Biochemist: The target is an HTH cro/C1-type domain-containing protein, with this sequence: MAARSGSGAEPSTPTARRMIVGAQLRRLREQAGLTRGEAGYHIRASESKISRIELGRVGFKERDVADLLTLYGVTDSSERDVLLEMAREANQPGWWQKFNDYTPKWFEPFLGLEEAASRIQTYELQFVPGLLQTEDYARAVITHGVPDAASEEAESRVALRMRRQRLLLRPDAPRLWVVLDESVLRRPVGGRKVHREQLKRLLEATTLPNITVQVVPYDRSGYAADGPFTLLRFAQPELPNIGYVDHIAGGIYLERPDEIELIGRSLDRLALDAETPERSRQLISKVLSES

The starting minibinder is: MSEREIWEPLVIEGEKALGGDQEHMMVFKVAFEYFVENGITEMTEENVMEVARGQGLDEQLVRDFYAAMKRQPELLRRYNAGLEEAVRQQ

This is the structural model for those sequences.
Amino acid sequence: MAARSGSGAEPSTPTARRMIVGAQLRRLREQAGLTRGEAGYHIRASESKISRIELGRVGFKERDVADLLTLYGVTDSSERDVLLEMAREANQPGWWQKFNDYTPKWFEPFLGLEEAASRIQTYELQFVPGLLQTEDYARAVITHGVPDAASEEAESRVALRMRRQRLLLRPDAPRLWVVLDESVLRRPVGGRKVHREQLKRLLEATTLPNITVQVVPYDRSGYAADGPFTLLRFAQPELPNIGYVDHIAGGIYLERPDEIELIGRSLDRLALDAETPERSRQLISKVLSES
Amino acid sequence: MSEREIWEPLVIEGEKALGGDQEHMMVFKVAFEYFVENGITEMTEENVMEVARGQGLDEQLVRDFYAAMKRQPELLRRYNAGLEEAVRQQ
């Protein structure tokens, strides 16, 4: 027992647990030779609901899991009980549940996926990523994006964004790789004081070993307009990479291999166009000194 | 003869050989630039770890990158050959 250094520290977040259960359900479905549509028919669910279950984007109804296990030929009571218990444990609410009144439903899965990720790789061309924002910068962004929001809603969204950042302080913090278009550094979001404090926060972040920040300077890339995106990678090899694209009408989750390949190729090109981390720090410092 | 003319074919080979690991491709580029700037013509564990420290990169990431390069000996050989040529031209 003592030799287990807590290495049985399997995924510690509810979302990571759901993703593992979902991956197991997918494996069983594929072994049974069934399409998502066929599985959905048998539990009176859509193909897209089966997809969300298999990705851990939604919680599990115990009856649905039991019915799927029967459909997939899992009849041994011991094996069924293990999978059902895992599904029940995976339904624990995340820390963001206290923010539910003001959290868009389309964004909620991202919070769980972000917390569960072991590597977070993001490209931004408008704003500093939320994980690296100061509170005042976040308030400026949120107020601009939701101009009719009541003060209570705006502050709840700010608090949520600050709370997300705790994931960077854990002993098992993810590796965060951020590529910024130079315009992110120069857009004076929130005004001069807020902007300067945000640039200082970016410089502070570059001193942390789990955070890498790179900048694509204006004169390097002929095209940087494929929008912002995030690629989430997970420690467990059976878990798929998940892409996330945030846009004006919501968020898009990308999980198909061809979609992930497109994001990956974009990241490869951004990595080539970006300055090294050291030269990127120098550019951030230069912009700060000019501000 | 330019650094770009040497570098771009290596990127193509690296993308094929390293299996789409975008962080490894980032280290691949960052290390190349560091090595050329410092006249280094052969990647070793010691000097790639210097890259990690000088650039503030996660040390485990860079160790994993180096292990991946070692599993691709033909890529590593071409990478080192590219370094020799780039250093010669600078």

Structural biologist: All structures and binding outcomes here are predictions, with no experiment behind them.

Biochemist: The binder's Glu33 forms a salt bridge with target Arg279. Is binding better with tyrosine in its place?

Structural biologist: No, it's predicted to be far worse, and no reliable binding pose emerges. The lost charge or the bulky ring may be responsible. The starting sequence remains our template, the best design so far.

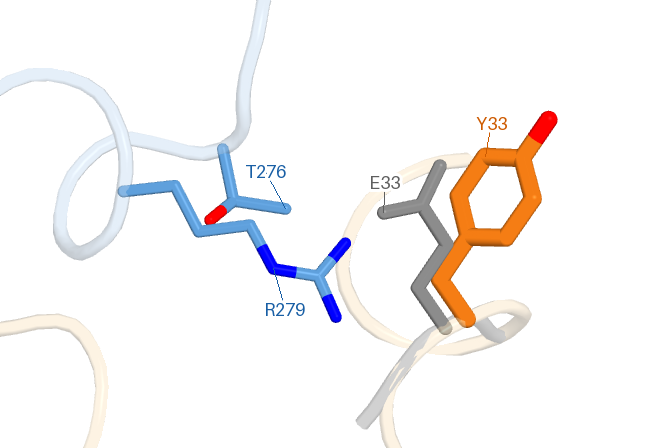
Tyrosine in place of Glu33 near target Thr276 and Arg279, with the old side chain gray, the new one orange and target residues blue. Here and below, any dashes link polar atoms that lie close in one sampled model; the text counts only contacts that most of the models share.

Biochemist: Binder Glu15, in helix 1, sits near the target's similarly charged Asp268. Is arginine in its place bad news?

Structural biologist: No, predicted binding rises sharply. Arg15 lies against Asp268 and forms a salt bridge, while binder Gln22 gains a hydrogen bond to the same aspartate. Turning repulsion into attraction probably explains the gain. This becomes the template.

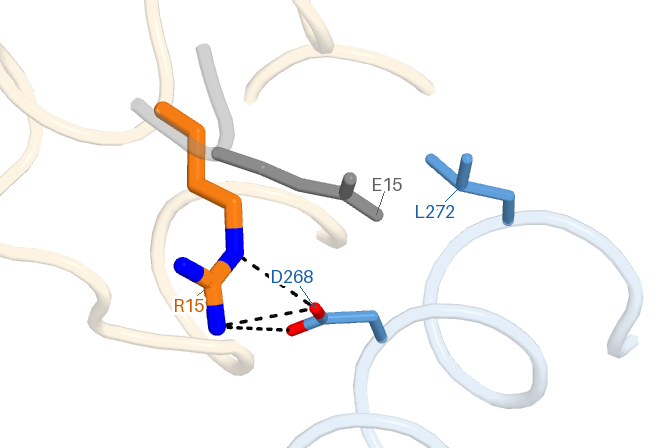
Arginine in place of Glu15, with target Asp268 and Leu272.

Biochemist: Binder Gln22 touches target Trp177 and hydrogen-bonds to Arg233 and Asp268, Val30 rests on Thr276 and Pro277, and Asp58 pairs with Arg175. Is binding worse or better with arginine in place of Gln22 and leucine in place of both Val30 and Asp58?

Structural biologist: Much worse, as modelled, and the binder shifts. Arg22 bridges to Asp268 but approaches the positive Arg233, Leu30 only grazes Thr276, and Leu58 has no lasting contact. Binder Glu23 also loses its bridge to target Arg119. Any of the three substitutions could contribute.

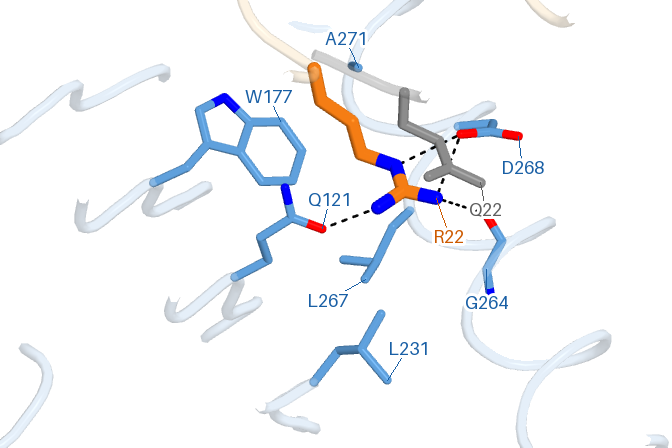
Arginine in place of Gln22, with target residues including Gln121, Trp177 and Asp268.

Biochemist: Binder Glu23 pairs with target Arg119 and Arg175, Met26 touches Trp177 and Gln214, and Leu61 touches Arg175. Should alanine in place of Glu23, tyrosine in place of Met26 and methionine in place of Leu61 weaken binding?

Structural biologist: Yes, the prediction is far worse than the template's, with no dependable pose. Removing Glu23's salt bridges and crowding Trp177 are plausible causes, but they can't be separated.

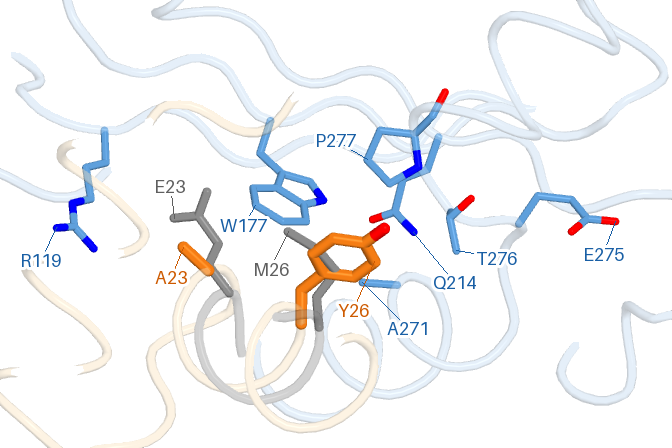
Tyrosine in place of Met26 and alanine in place of Glu23, with target residues including Arg119, Trp177 and Gln214.

Biochemist: In the current template, Glu33 only brushes target Thr276. Does lysine in its place make a weaker or stronger partner?

Structural biologist: A much weaker one, by prediction, without a convincing pose. The slight old contact doesn't explain that. Perhaps another positive charge is unwelcome beside binder Lys29, which already lies near target Arg220.

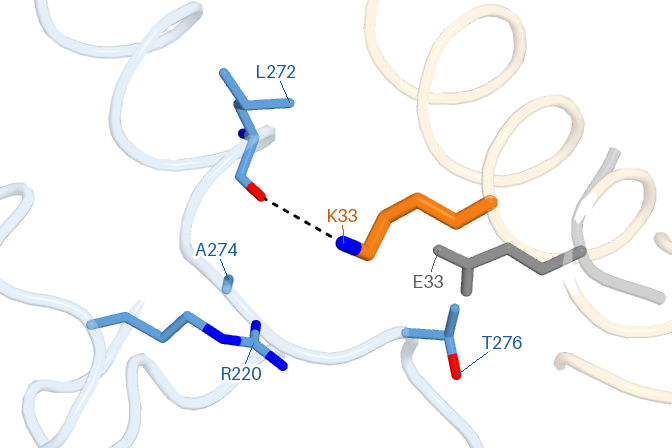
Lysine in place of Glu33, with target Arg220, Leu272, Ala274 and Thr276.

Biochemist: Binder Arg4 bridges to target Asp273, near Arg220. Gln22 bonds to Asp268, and Val30 meets Pro277. Is binding better with asparagine in place of Arg4, aspartate in place of Gln22 and serine in place of Val30?

Structural biologist: No, it's computed to be far worse, and the binder's placement is uncertain. Asp22 might repel Asp268, while the other substitutions could cost a salt bridge and nonpolar packing.

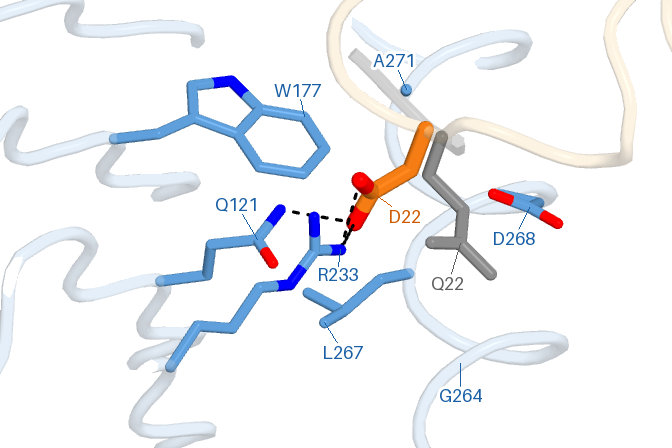
Aspartate in place of Gln22, with target residues including Trp177, Arg233 and Asp268.

Biochemist: Binder Glu8 touches target Leu272, while Gln22 and Met26 both touch Trp177. Does binding suffer with tyrosine in place of Glu8 and arginine in place of both Gln22 and Met26?

Structural biologist: Yes, predicted binding suffers badly, leaving no trustworthy pose. Burying two long cations around Trp177, with target arginines nearby, may be costly, though Tyr8 could also contribute.

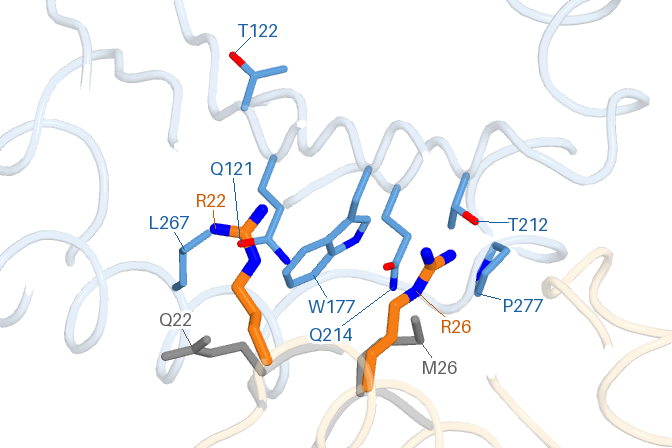
Arginine in place of both Gln22 and Met26, overlaid on the template's pose, with target residues including Trp177, Gln214 and Leu267.

Biochemist: Leu57, in a binder loop, nestles against target Thr212 and Pro277. Is binding worse or better with alanine in its place?

Structural biologist: Far worse, in the prediction. Ala57 makes no stable contact, and binder Gln55 loses its hold on target Pro277 and the Glu278 backbone. Leucine's nonpolar reach probably anchors this stretch in a way a methyl group cannot.

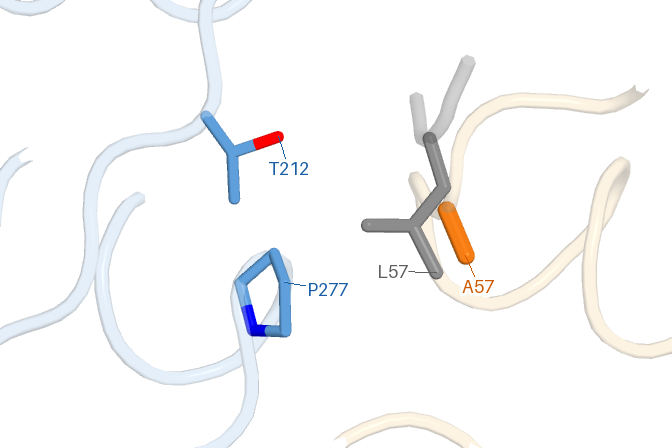
Alanine in place of Leu57, with target Thr212 and Pro277.

Biochemist: Gly54, in binder helix 3, skims target Glu278. Should the design with alanine in its place bind worse?

Structural biologist: No, it's expected to bind about the same. Ala54 only brushes Glu278 and Arg281, apparently too peripheral to matter much, although binder Asp58 loses its bridge to Arg175. The template stays.

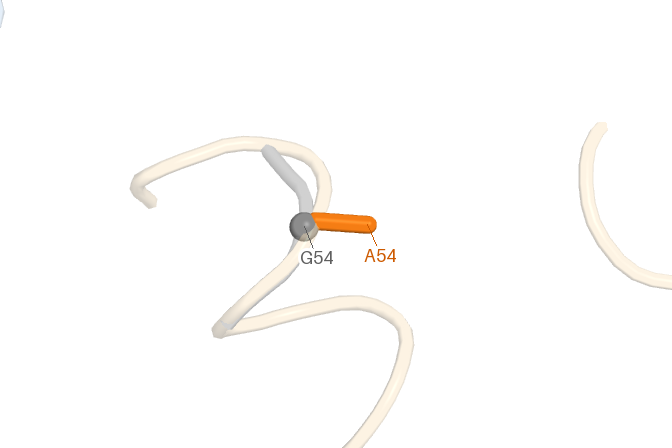
Alanine in place of Gly54, with no target residue close enough to draw.

Biochemist: Binder Arg4 pairs with target Asp273. Does lysine in its place make a weaker or stronger partner?

Structural biologist: Weaker, the prediction suggests. Lys4 keeps the charge but has no persistent contact, and binder Arg15 loses its packing against target Asp268. Arginine's longer reach and broader charged tip may suit this template better.

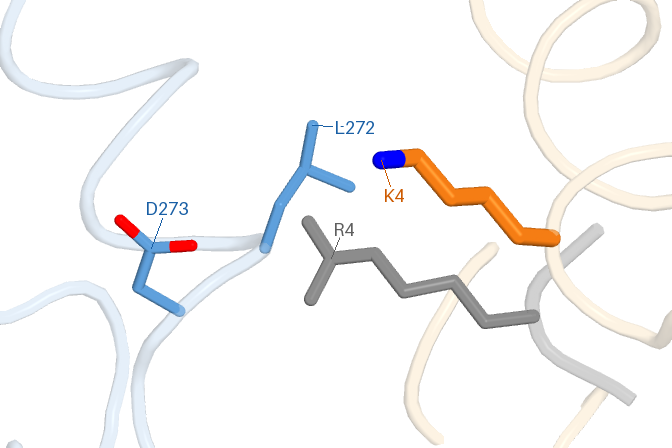
Lysine in place of Arg4, with target Leu272 and Asp273.

Biochemist: Binder Lys29 hydrogen-bonds to the target backbone at Leu272 and Ala274, near Arg220, while Glu33 and Gly54 make only glancing contacts. Is binding better with isoleucine in place of Lys29, lysine in place of Glu33 and alanine in place of Gly54?

Structural biologist: Better, yes, as predicted, and all three enter the template. Ile29 fits against target Asp268, Ala271 and Leu272. Lys33, one helical turn along, takes over the backbone bonds, and Ala54 remains peripheral. Binder Arg15 also gains a bridge to Glu261. Since Lys33 alone is harmful and Ala54 alone neutral, I infer that Ile29 adds nonpolar packing while vacating a site that accommodates just one lysine.

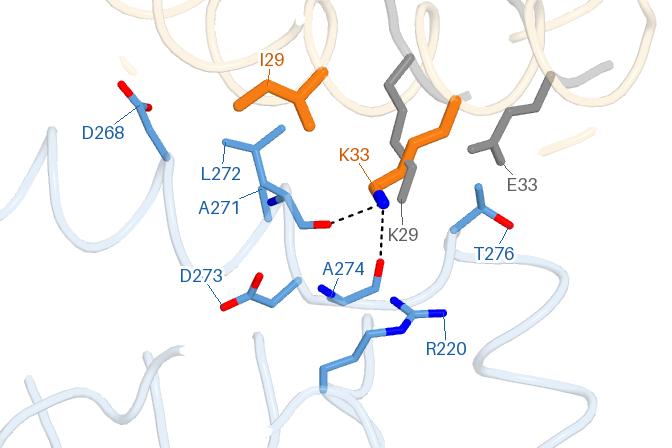
Isoleucine in place of Lys29 and lysine in place of Glu33, with target residues including Arg220, Ala271, Leu272 and Ala274.

Biochemist: Phe35, in binder helix 2, has no regular target contact. Is histidine in its place bad news?

Structural biologist: No, predicted binding is about the same. His35 doesn't engage the target either, which probably explains it. The template keeps phenylalanine.

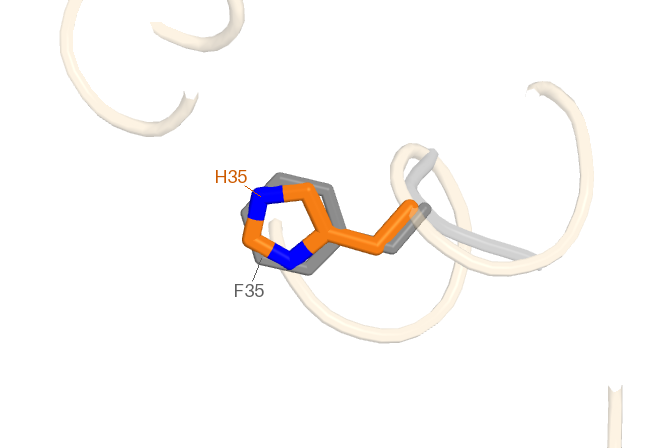
Histidine in place of Phe35, with no target residue near enough to show.

Biochemist: Binder Val11 touches target Asp268 and Leu272, Lys33 holds those backbone bonds, and Leu57 now meets Trp177 and Thr212. Is binding worse or better with tryptophan in place of Val11, aspartate in place of Lys33 and tyrosine in place of Leu57?

Structural biologist: Far worse, as computed, with no credible pose. Aspartate cannot donate lysine's hydrogen bonds to backbone carbonyls, and the two rings may overcrowd their sites. Their individual effects are unknown.

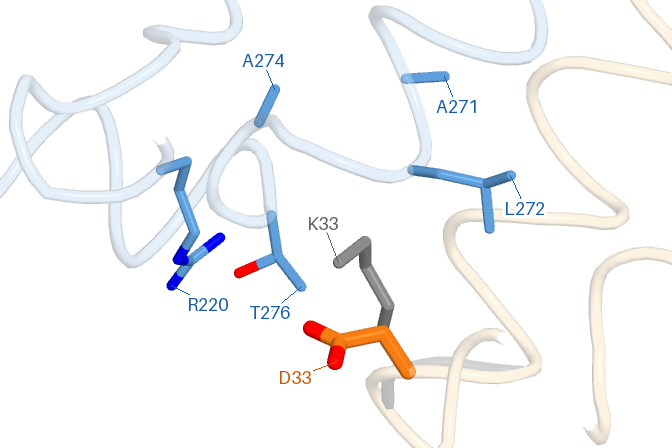
Aspartate in place of Lys33, overlaid on the template's pose, with target residues including Arg220, Leu272 and Ala274.

Biochemist: Asp58, in the binder loop, leans on target Arg175. Should the design with phenylalanine in its place bind worse?

Structural biologist: No, it's predicted to roughly match the template. Phe58 touches Arg175 and also Pro209, but the extra contact brings no evident benefit, so Asp58 stays.

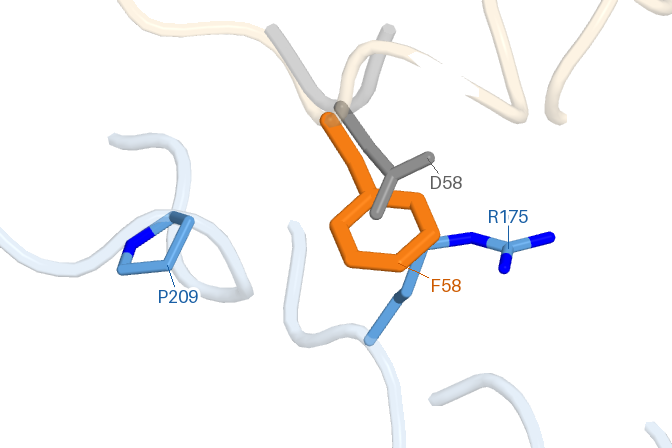
Phenylalanine in place of Asp58, with target Arg175 and Pro209.

Biochemist: Binder Glu23 bridges to target Arg119 and Arg175, Glu37 bridges to Arg279, and Asp58 touches Arg175. Do phenylalanine in place of Glu23, arginine in place of Glu37 and isoleucine in place of Asp58 make a weaker or stronger partner?

Structural biologist: Much weaker, according to the prediction. Phe23 lies against Arg119, Arg175 and Trp177 without salt bridges, Arg37 brings positive charge up to Arg279, and Ile58 touches Pro209. Lost charge pairing probably outweighs the new packing, though no substitution is isolated.

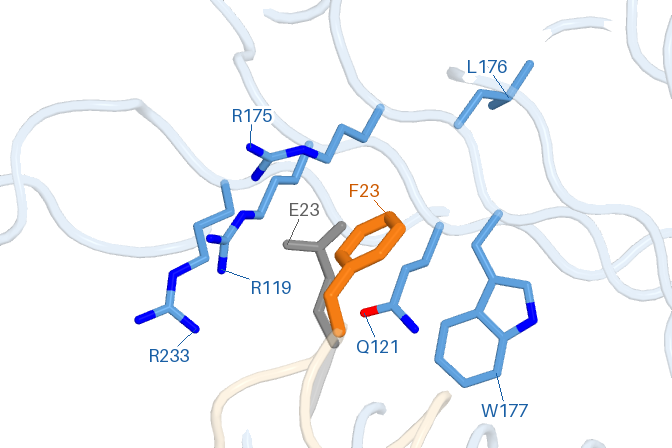
Phenylalanine in place of Glu23, with target residues including Arg119, Arg175 and Trp177.

Biochemist: Which design ranks best overall?

Structural biologist: The one carrying Arg15, Ile29, Lys33 and Ala54. It has a confidently modelled interface and is predicted to bind far better than the start: MSEREIWEPLVIEGRKALGGDQEHMMVFIVAFKYFVENGITEMTEENVMEVARAQGLDEQLVRDFYAAMKRQPELLRRYNAGLEEAVRQQ

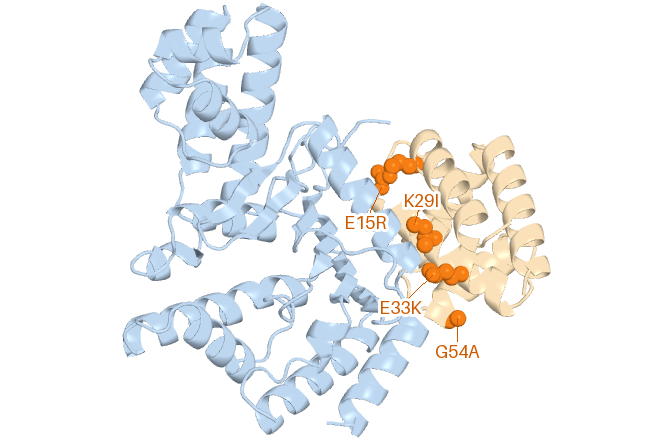
The whole final complex, with the target pale blue, the binder pale orange and side chains that differ from the start as orange spheres.

Biochemist: So what does this target want from a binder?

Structural biologist: The predictions favor nonpolar packing surrounded by matched charges. Binder Met26, Val30 and Leu57 cover target Trp177, while Trp7, Val11 and Ile29 cover Leu272. Arginine suits position 15, facing target Glu261 and Asp268. Glutamates suit position 23, facing Arg119 and Arg175, and position 37, facing Arg279. Binder Gln22 and Gln55 supply hydrogen bonds, as does Lys33 when accompanied by Ile29. Positions 35, 54 and 58 tolerate the single substitutions tried.

The predictions argue against an acid at 15, trimming Leu57 to alanine, lysine in place of Arg4, and lysines at both 29 and 33. They also disfavor charges at 22 and 26 and removing the acids at 23 and 37, although that evidence comes only from combined substitutions.